The binder covers a surface of an AMIN domain-containing protein from an unclassified Nitrospira. This surface is made mostly of β-strands, with hydrophobic side chains bordered by polar and charged ones. The binder is a 66-residue miniprotein with a helix and four strands.

Target sequence: MHIRITCRRLLLFGLTALLLCTLGMAPHPSSEVHLWELLSAPSSPDQPQITRQPWVIRAQKIRLHQTILDMLRDPKLPVPSGIILDLTSDTSHEMVIDSKTPGALSTTIIQGHAQKVADSDIILVIKDRSIAGTIRMDTRVFRIQSTGDNEHLLVEINPEKLPPD

Starting binder sequence: MLEAEARRRVRRVRRDPDAALNVIELPNRNPRYRIYLIQPPSDGGILIVVIVNRRGRVVGLFEFPN

A model of the two together, with the target as the first chain:
């Protein structure tokens, strides 16, 4: 009786082992966290005054993920790894936190940089449910600011058009 | 908006750190920047955050609702 082991069975075992390796090595952890969600722009009558300034390249409403903000604000909670900052629909960066420091009037100061962007600065000032911040990625500059009612804008600016000090 | 007044208060504190009671420097570990918190003169409560670079140029100015 001849035992015939075909190349198909060897390929199937090889494919099964490769598939298990990829599944075991797949980076699907829920550690990818976004600090905010980019929202569709509101109608023109609802836009804040800041969006009409000459230094504004773009402005977009954002919704903060308050659980992530709470972890950043609270000095007793660990900072989650893998925090993603979504700057445009096409551009996102992982924040590397260099320091977290409590400040006056219950503020928390987060300073960091973008992973894989050596010439970057991230400064976030957190108070209660709000943030204010500046984000510089090479030559691009973004600001995050509260617009009241727990709403925030992410604004890209042209720093050459800012008024002089 | 209080932008011009906030800029004046930051300039005053940078010349004389003891001169203004309504401006608090926030802690900061990036030496390229300094961060100031400006308290309103009344209890009506908009807080202003000002971020300046090494040259004293304002690179961020933000109102916090209070």
């Amino acid at each position: 009786m001849h035992i015939r082991i075909t190349c198909r069975r060897l390929l199937l075992f090889g494919l099964t082992a490769l598939l298990l390796c990829t599944l075991g090595m797949a980076p699907h952890p829920s550690s990818e966290v976004h600090l905010w969600e980019l929202l569709s722009a509101p109608s023109s009558p609802d836009q804040p005054q800041i969006t009409r300034q000459p230094w504004v390249i773009r402005a977009q409403k954002i919704r903060l993920h308050q659980t992530i903000l709470d972890m950043l604000r609270d000095p007793k909670l660990p900072v989650p790894s893998g925090i993603i900052l979504d700057l445009t629909s096409d551009t996102s960066h992982e924040m590397v936190i260099d320091s977290k420091t409590p400040g006056a009037l219950s503020t928390t100061i987060i300073q960091g940089h973008a992973q894989k962007v050596a010439d970057s600065d991230i400064i976030l000032v957190i108070k209660d449910r709000s943030i204010a911040g500046t984000i510089r990625m090479d030559t691009r500059v973004f600001r995050i600011q509260s617009t009241g009612d727990n709403e925030h804008l992410l604004v890209e600016i042209n720093p050459e058009k800012l008024p002089p000090d | 908006m209080l932008e011009a007044e906030a800029r004046r208060r930051v300039r005053r504190v940078r010349r004389d750190p003891d001169a203004a009671l309504n401006v608090i420097e926030l802690p900061n570990r990036n030496p390229r920047y300094r961060i100031y918190l400006i308290q309103p003169p009344s209890d009506g409560g908009i807080l202003i955050v000002v971020i300046v670079n090494r040259r004293g140029r304002v690179v961020g100015l933000f109102e916090f609702p209070n």

In the starting design, the binder's loop from L26 to R32 lies along the target's G103, I109, Q111 and D121. The binder's strands cover the target's L105, I123, V125 and A132, and its helix reaches the target's last residue, D165. Every structure and outcome described here is a computational prediction, not a measurement. Each trial edits the running best and is compared with it.

## Trial 1: G44P

The binder's G44 sits in a loop and has no lasting contact with the target. G44P is predicted to be advantageous and is carried forward. The proline also stays clear of the target, while binder L37 gains contact with target A104, and binder R7, R57 and V58 lose theirs with target D165. Proline may stiffen the loop, but the contacts do not explain the gain.

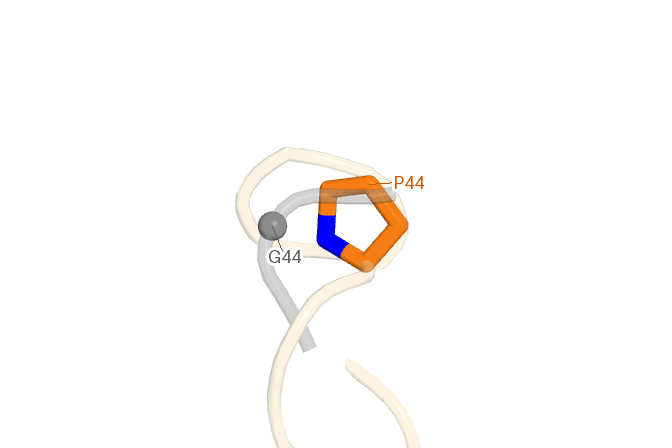
G44P, with no target residue near enough to draw; close-ups show the old side chain in gray, the new one in orange and target residues in blue. Throughout, dashed lines are the polar contacts of just the one model drawn; the discussion ignores those that don't recur across predictions.

## Trial 2: P40I and F62Y

Binder P40 is a loop residue with no consistent target contact, whereas F62, in strand 4, rests against target A132, G133, R143 and Q145. Together, P40I and F62Y are predicted to be advantageous, and both join the running best. I40 stays off the target. Y62 keeps the ring contacts and hydrogen-bonds to target T134 and the backbone of G133, and binder V59 gains a backbone hydrogen bond to T134. The added hydroxyl is a plausible cause, although neither edit is tested alone.

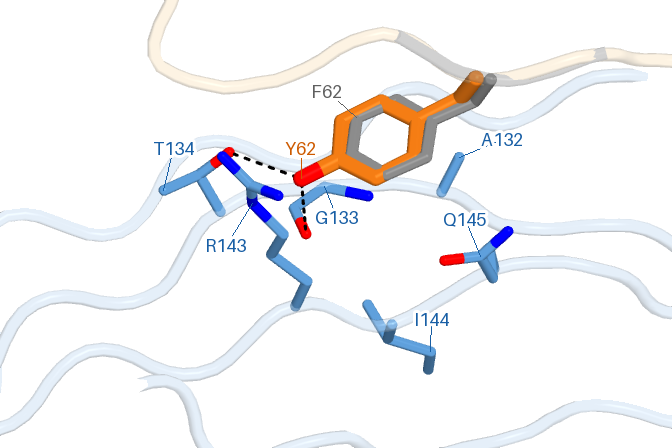
F62Y with target A132, G133, T134, R143, I144 and Q145.

## Trial 3: I35T

In binder strand 2, I35 lightly brushes target I109, Q111, I123 and V125. I35T is predicted to be severely damaging. Threonine grazes only V125, and binder P27 loses contact with target I109. A smaller, polar side chain probably fills this largely hydrophobic space poorly and may give the neighbouring binder loop less support.

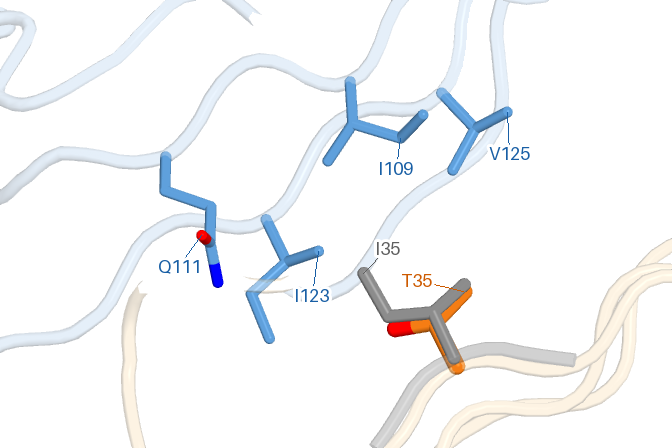
I35T with target I109, Q111, I123 and V125.

## Trial 4: P27E

The binder's loop residue P27 lies against target T101, G103 and I109. The prediction for P27E is that it is highly damaging. Glutamate retains only the T101 contact, and the salt bridge to target D165, held in the running best by binder R9, passes to R7. The loop probably suffers from losing proline's compact ring and its restraint on the backbone.

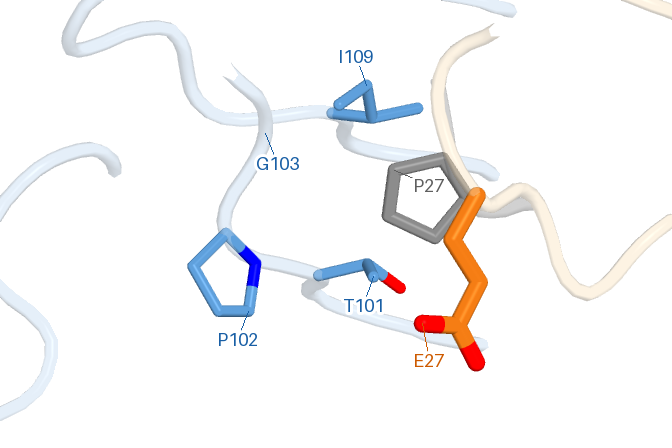
P27E with target T101, P102, G103 and I109.

## Trial 5: R9E

R9, in the binder's helix, forms a salt bridge with target D165. Reversing the charge with R9E is predicted to be tolerated, with essentially no change, and the running best stays as it is. E9 makes no lasting target contact. The salt bridge therefore appears to contribute little, perhaps because the end of the target chain is mobile.

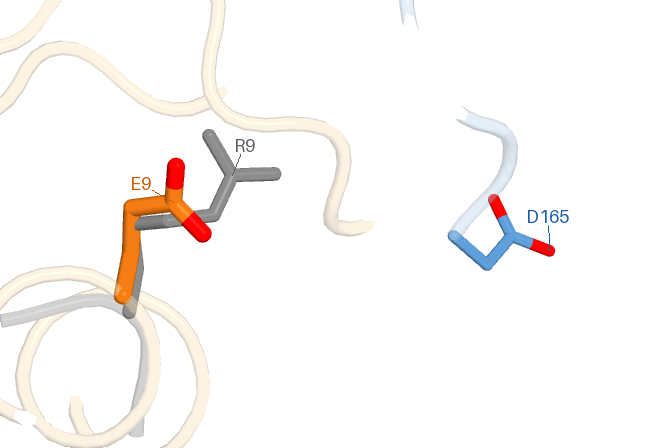
R9E with target D165.

## Trial 6: R9Y and I51L

Binder R9 pairs with target D165, and I51, in strand 3, contacts target I123. The combination of R9Y and I51L is predicted to be severely damaging. Y9 only skims D165, while L51 still meets I123. Binder R29 loses its contact with target S99, and V59 its backbone hydrogen bond to target T134. Trial 5 argues against the lost salt bridge as the cause. Leucine may suit the strand less than β-branched isoleucine, or tyrosine's bulk may interfere, but the two effects cannot be separated.

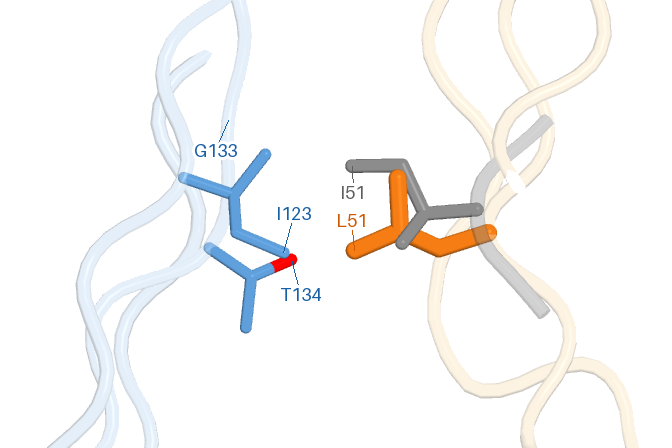
I51L with target I123, G133 and T134.

## Trial 7: Q39F and Y62F

Q39, in binder strand 2, touches target L105. Binder Y62 lies against target A132, G133, R143 and Q145, with hydrogen bonds to G133 and T134. Q39F with Y62F is predicted to be damaging. F39 no longer engages the target, and F62 keeps the ring contacts without the hydrogen bonds. Binder V59 also loses its bond to T134. This fits a useful role for the hydroxyl, though Q39F could equally be responsible.

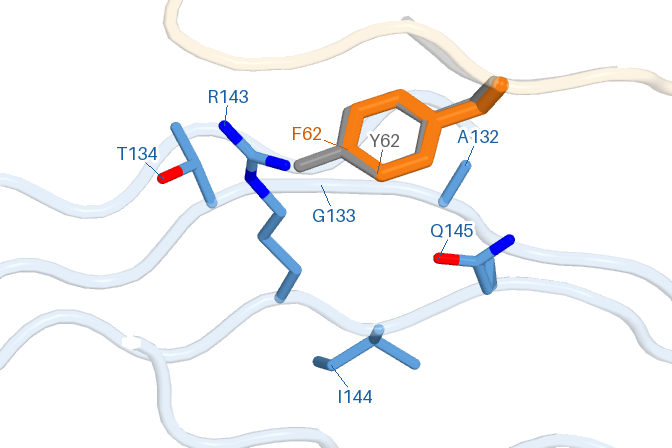
Y62F with target A132, G133, T134, R143, I144 and Q145.

## Trial 8: P27M

This edit puts methionine in place of binder P27, which rests on target T101, G103 and I109. P27M is predicted to be severely damaging. The variant cannot be placed reliably on the target, so its contacts are uncertain. Because both a charged and a hydrophobic replacement fare badly, proline's shape or rigidity probably matters more than hydrophobicity alone.

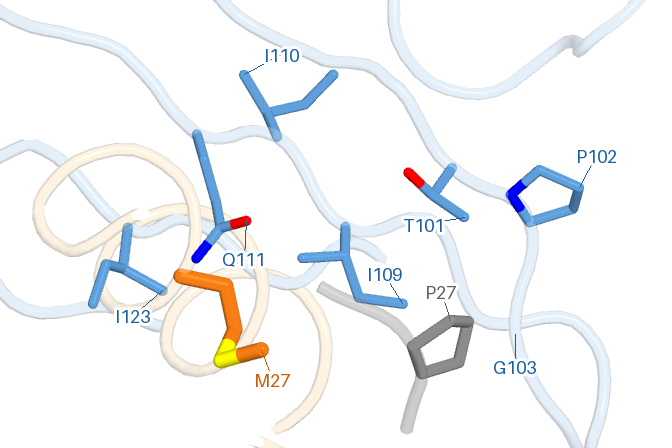
P27M, overlaid on the earlier design's pose, with target residues including T101, P102, G103 and I109.

## Trial 9: R29K

The binder's loop residue R29 contacts target S99 and makes a backbone hydrogen bond with target Q111. R29K is predicted to be neutral and is not carried forward. Lysine preserves both interactions, which suggests that neither needs arginine's guanidinium group.

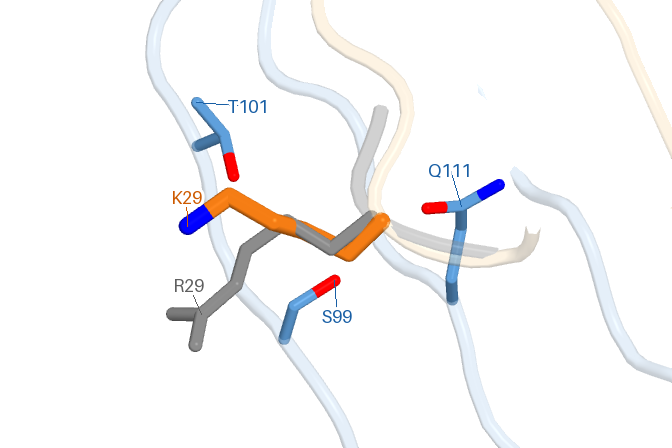
R29K with target S99, T101 and Q111.

## Trial 10: R8K

Binder R8, in the helix, has only a glancing contact with target D165. R8K is predicted to be tolerated, with no clear gain or loss, and the running best keeps arginine. K8 has no persistent contact with the target. Lysine retains the charge and suits a helix, so little of importance seems to change.

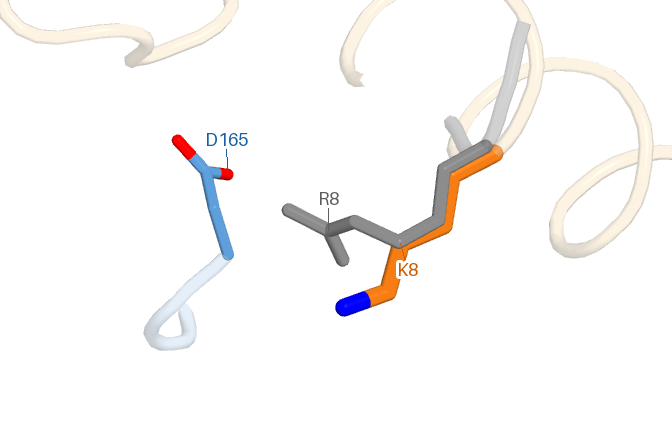
R8K with target D165.

## Trial 11: N30H and Q39L

In the binder's loop, N30 hydrogen-bonds to target D121 and makes a backbone hydrogen bond with Q111. Binder Q39 touches target L105. As a pair, N30H and Q39L are predicted to be highly damaging. H30 rests against Q111 but loses both bonds, whereas L39 keeps the L105 contact. Binder R12 gains a hydrogen bond to the backbone of target D165. Disrupted polar pairing at position 30 is the more visible explanation, but neither edit is isolated.

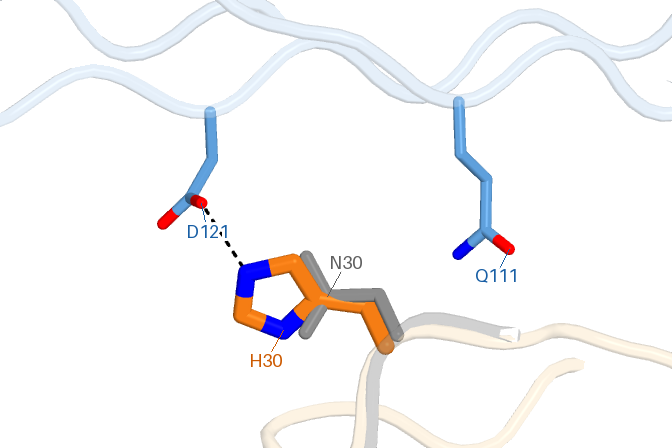
N30H with target Q111 and D121.

## Trial 12: L37A

L37, in binder strand 2, lies against target A104 and L105. Shortening it with L37A is predicted to be neutral, and the edit is not kept. Alanine only grazes L105. Binder I24 now reaches target L105, and binder L26 exchanges its contact with target G103 for one with T107. These neighbours may compensate for the missing bulk.

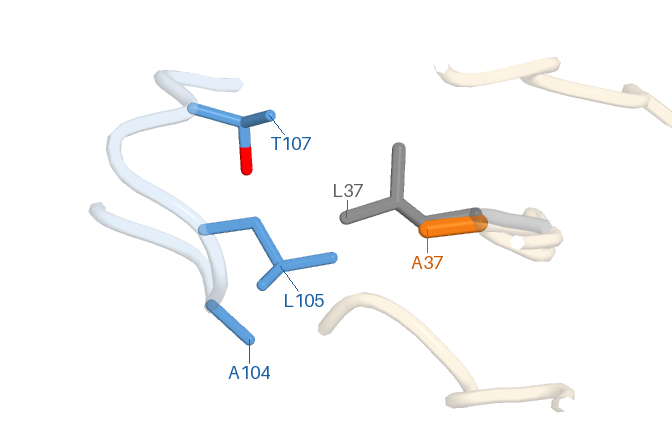
L37A with target A104, L105 and T107.

## Trial 13: V49I

Binder V49, in strand 3, sits against target V125. Although it adds just one carbon, V49I is predicted to be damaging. Isoleucine keeps the V125 contact. At target D165, binder R7 replaces R9 in the salt bridge and V58 gains side-by-side contact. The site may be too tight for the larger residue, but the contacts give no clear reason.

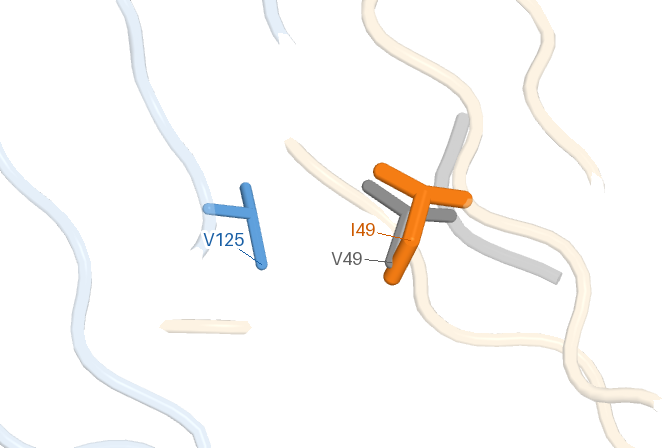
V49I with target V125.

## Trial 14: R8P

This edit places proline at binder R8, the helix residue that brushes target D165. R8P is predicted to be severely damaging. P8 has no lasting target contact, but neither does the tolerated lysine of trial 10. The likelier cause is distortion of the helix, since proline lacks the amide hydrogen needed for helical hydrogen bonding.

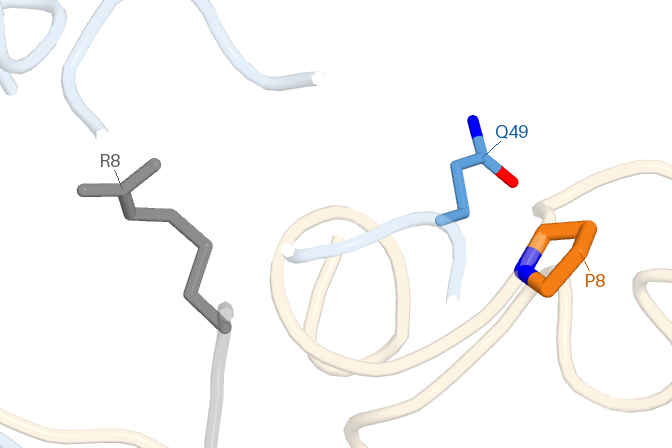
R8P, with the old binder overlaid on the new pose and target Q49 drawn.

## Trial 15: V58Q

In the running best, the binder's loop residue V58 makes a backbone hydrogen bond with target D165. The edit V58Q is predicted to be damaging. Glutamine instead rests against target L162. Binder I51 gains contact with target G133, while V59 loses its backbone hydrogen bond to target T134. The longer, polar side chain may shift the entry into strand 4.

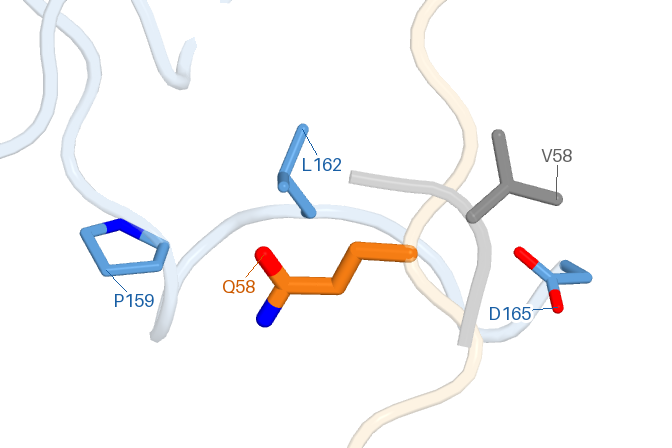
V58Q with target P159, L162 and D165.

## Trial 16: F64I

F64, in binder strand 4, spreads across target V125, K127, S130, I131 and A132. F64I is predicted to be advantageous and is carried forward. Isoleucine touches only K127, but binder I24, I35 and L37 gain contacts with target L105, I123 and T107, respectively. Binder L37 leaves target A104, and the backbone hydrogen bonds from binder N30 to target Q111 and from V59 to T134 are lost. The smaller, strand-favoring residue may let the binder's sheet settle better against the hydrophobic surface.

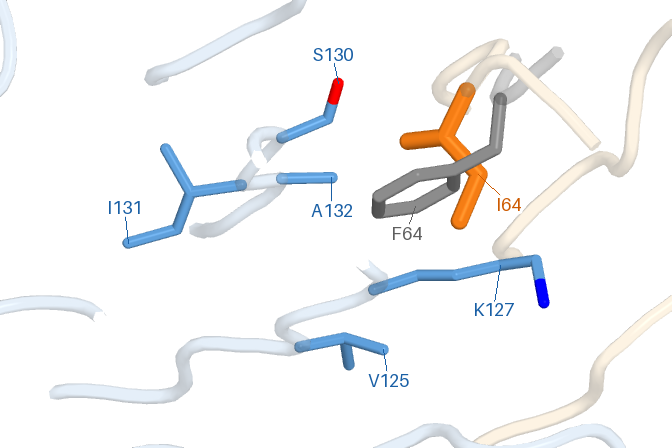
F64I with target V125, K127, S130, I131 and A132.

## Trial 17: R29K

R29K is now made in the design containing I64, where binder R29 still touches target S99 and has its backbone hydrogen bond with Q111. The edit is again predicted to be neutral and is not retained. Lysine keeps both interactions, and binder N30 regains its backbone bond with target Q111. That bond alone seems to have little effect.

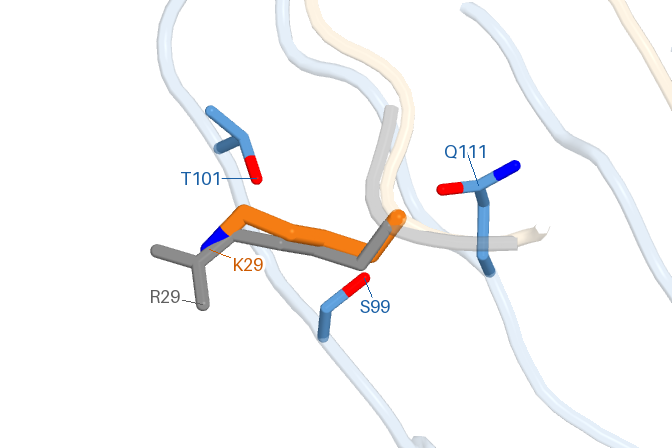
R29K with target S99, T101 and Q111.

## Trial 18: E63I

Binder E63, in strand 4, makes only marginal contact with target S146. E63I is predicted to be damaging. Isoleucine's contact with S146 is just as faint. Binder E3 gains a salt bridge with target R143, and N30 its backbone bond with target Q111. At target D165, binder R7 replaces R9 and R57 loses contact. These shifts do not explain the result, although a hydrophobic residue may be unsuitable if the position is exposed.

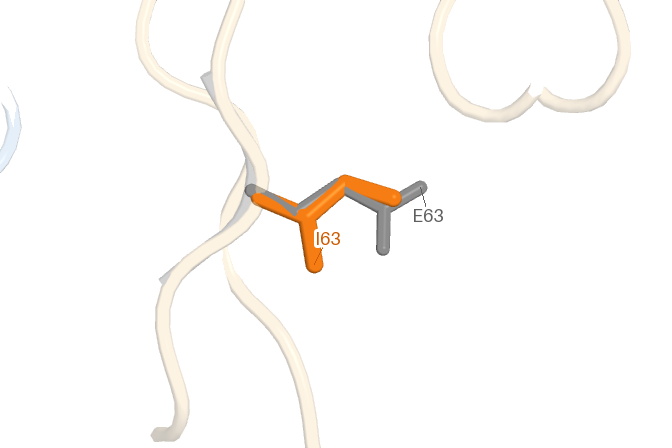
E63I, with no target residue near enough to draw.

## Trial 19: R29K and E63I

Binder R29 engages target S99 and Q111, while E63 grazes target S146. Combined, R29K and E63I are predicted to be damaging. Both new residues keep the old contacts. Binder E3 pairs with target R143, N30 bonds with target Q111 and V49 reaches target A132, while R9 loses its salt bridge to target D165. The single edits of trials 17 and 18 point to E63I as the cause.

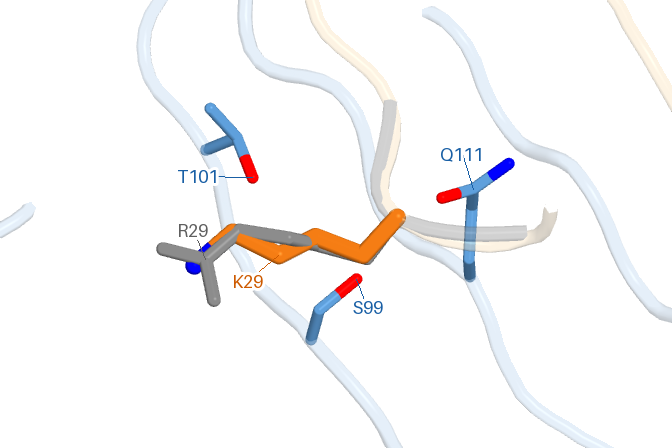
R29K with target S99, T101 and Q111.

## The overall best

The best design comes from trial 16 and carries P40I, G44P, F62Y and F64I. It is predicted to be strongly advantageous relative to the start, and its interface is modelled with confidence.

Final binder sequence: MLEAEARRRVRRVRRDPDAALNVIELPNRNPRYRIYLIQIPSDPGILIVVIVNRRGRVVGLYEIPN

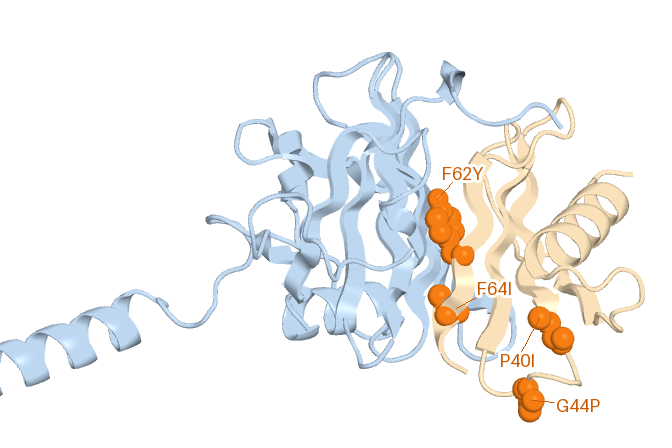
The final complex, with the target in pale blue, the binder in pale orange and the side chains that differ from the start as orange spheres.

## What the predictions favor

The predictions favor closely fitted aliphatic side chains over the target's I123 and V125, supplied by binder I35, V49 and I51. Threonine at 35 and isoleucine at 49 are both disfavored. Binder I24, L26, L37 and L47 cover the region around target A104 and L105, where position 37 can shrink to alanine. At 64, isoleucine is preferred to phenylalanine despite its narrower reach.

In the binder's contact loop, the predictions favor proline at 27 against target T101 and G103, with either arginine or lysine at 29. Binder N28 hydrogen-bonds to target Q111, and N30, R32 and Y33 offer polar partners to target D121. Tyrosine at 62 appears to suit target G133 and T134. The evidence for positions 30 and 62 comes only from paired edits, and N28, R32 and Y33 are untested.

Away from the main interface, the predictions favor proline at binder position 44 but not within the helix at 8, valine over glutamine at 58, and glutamate over isoleucine at 63. Salt bridges to target D165 appear dispensable, so the shape of the contact loop and the fit of the hydrophobic strands deserve priority.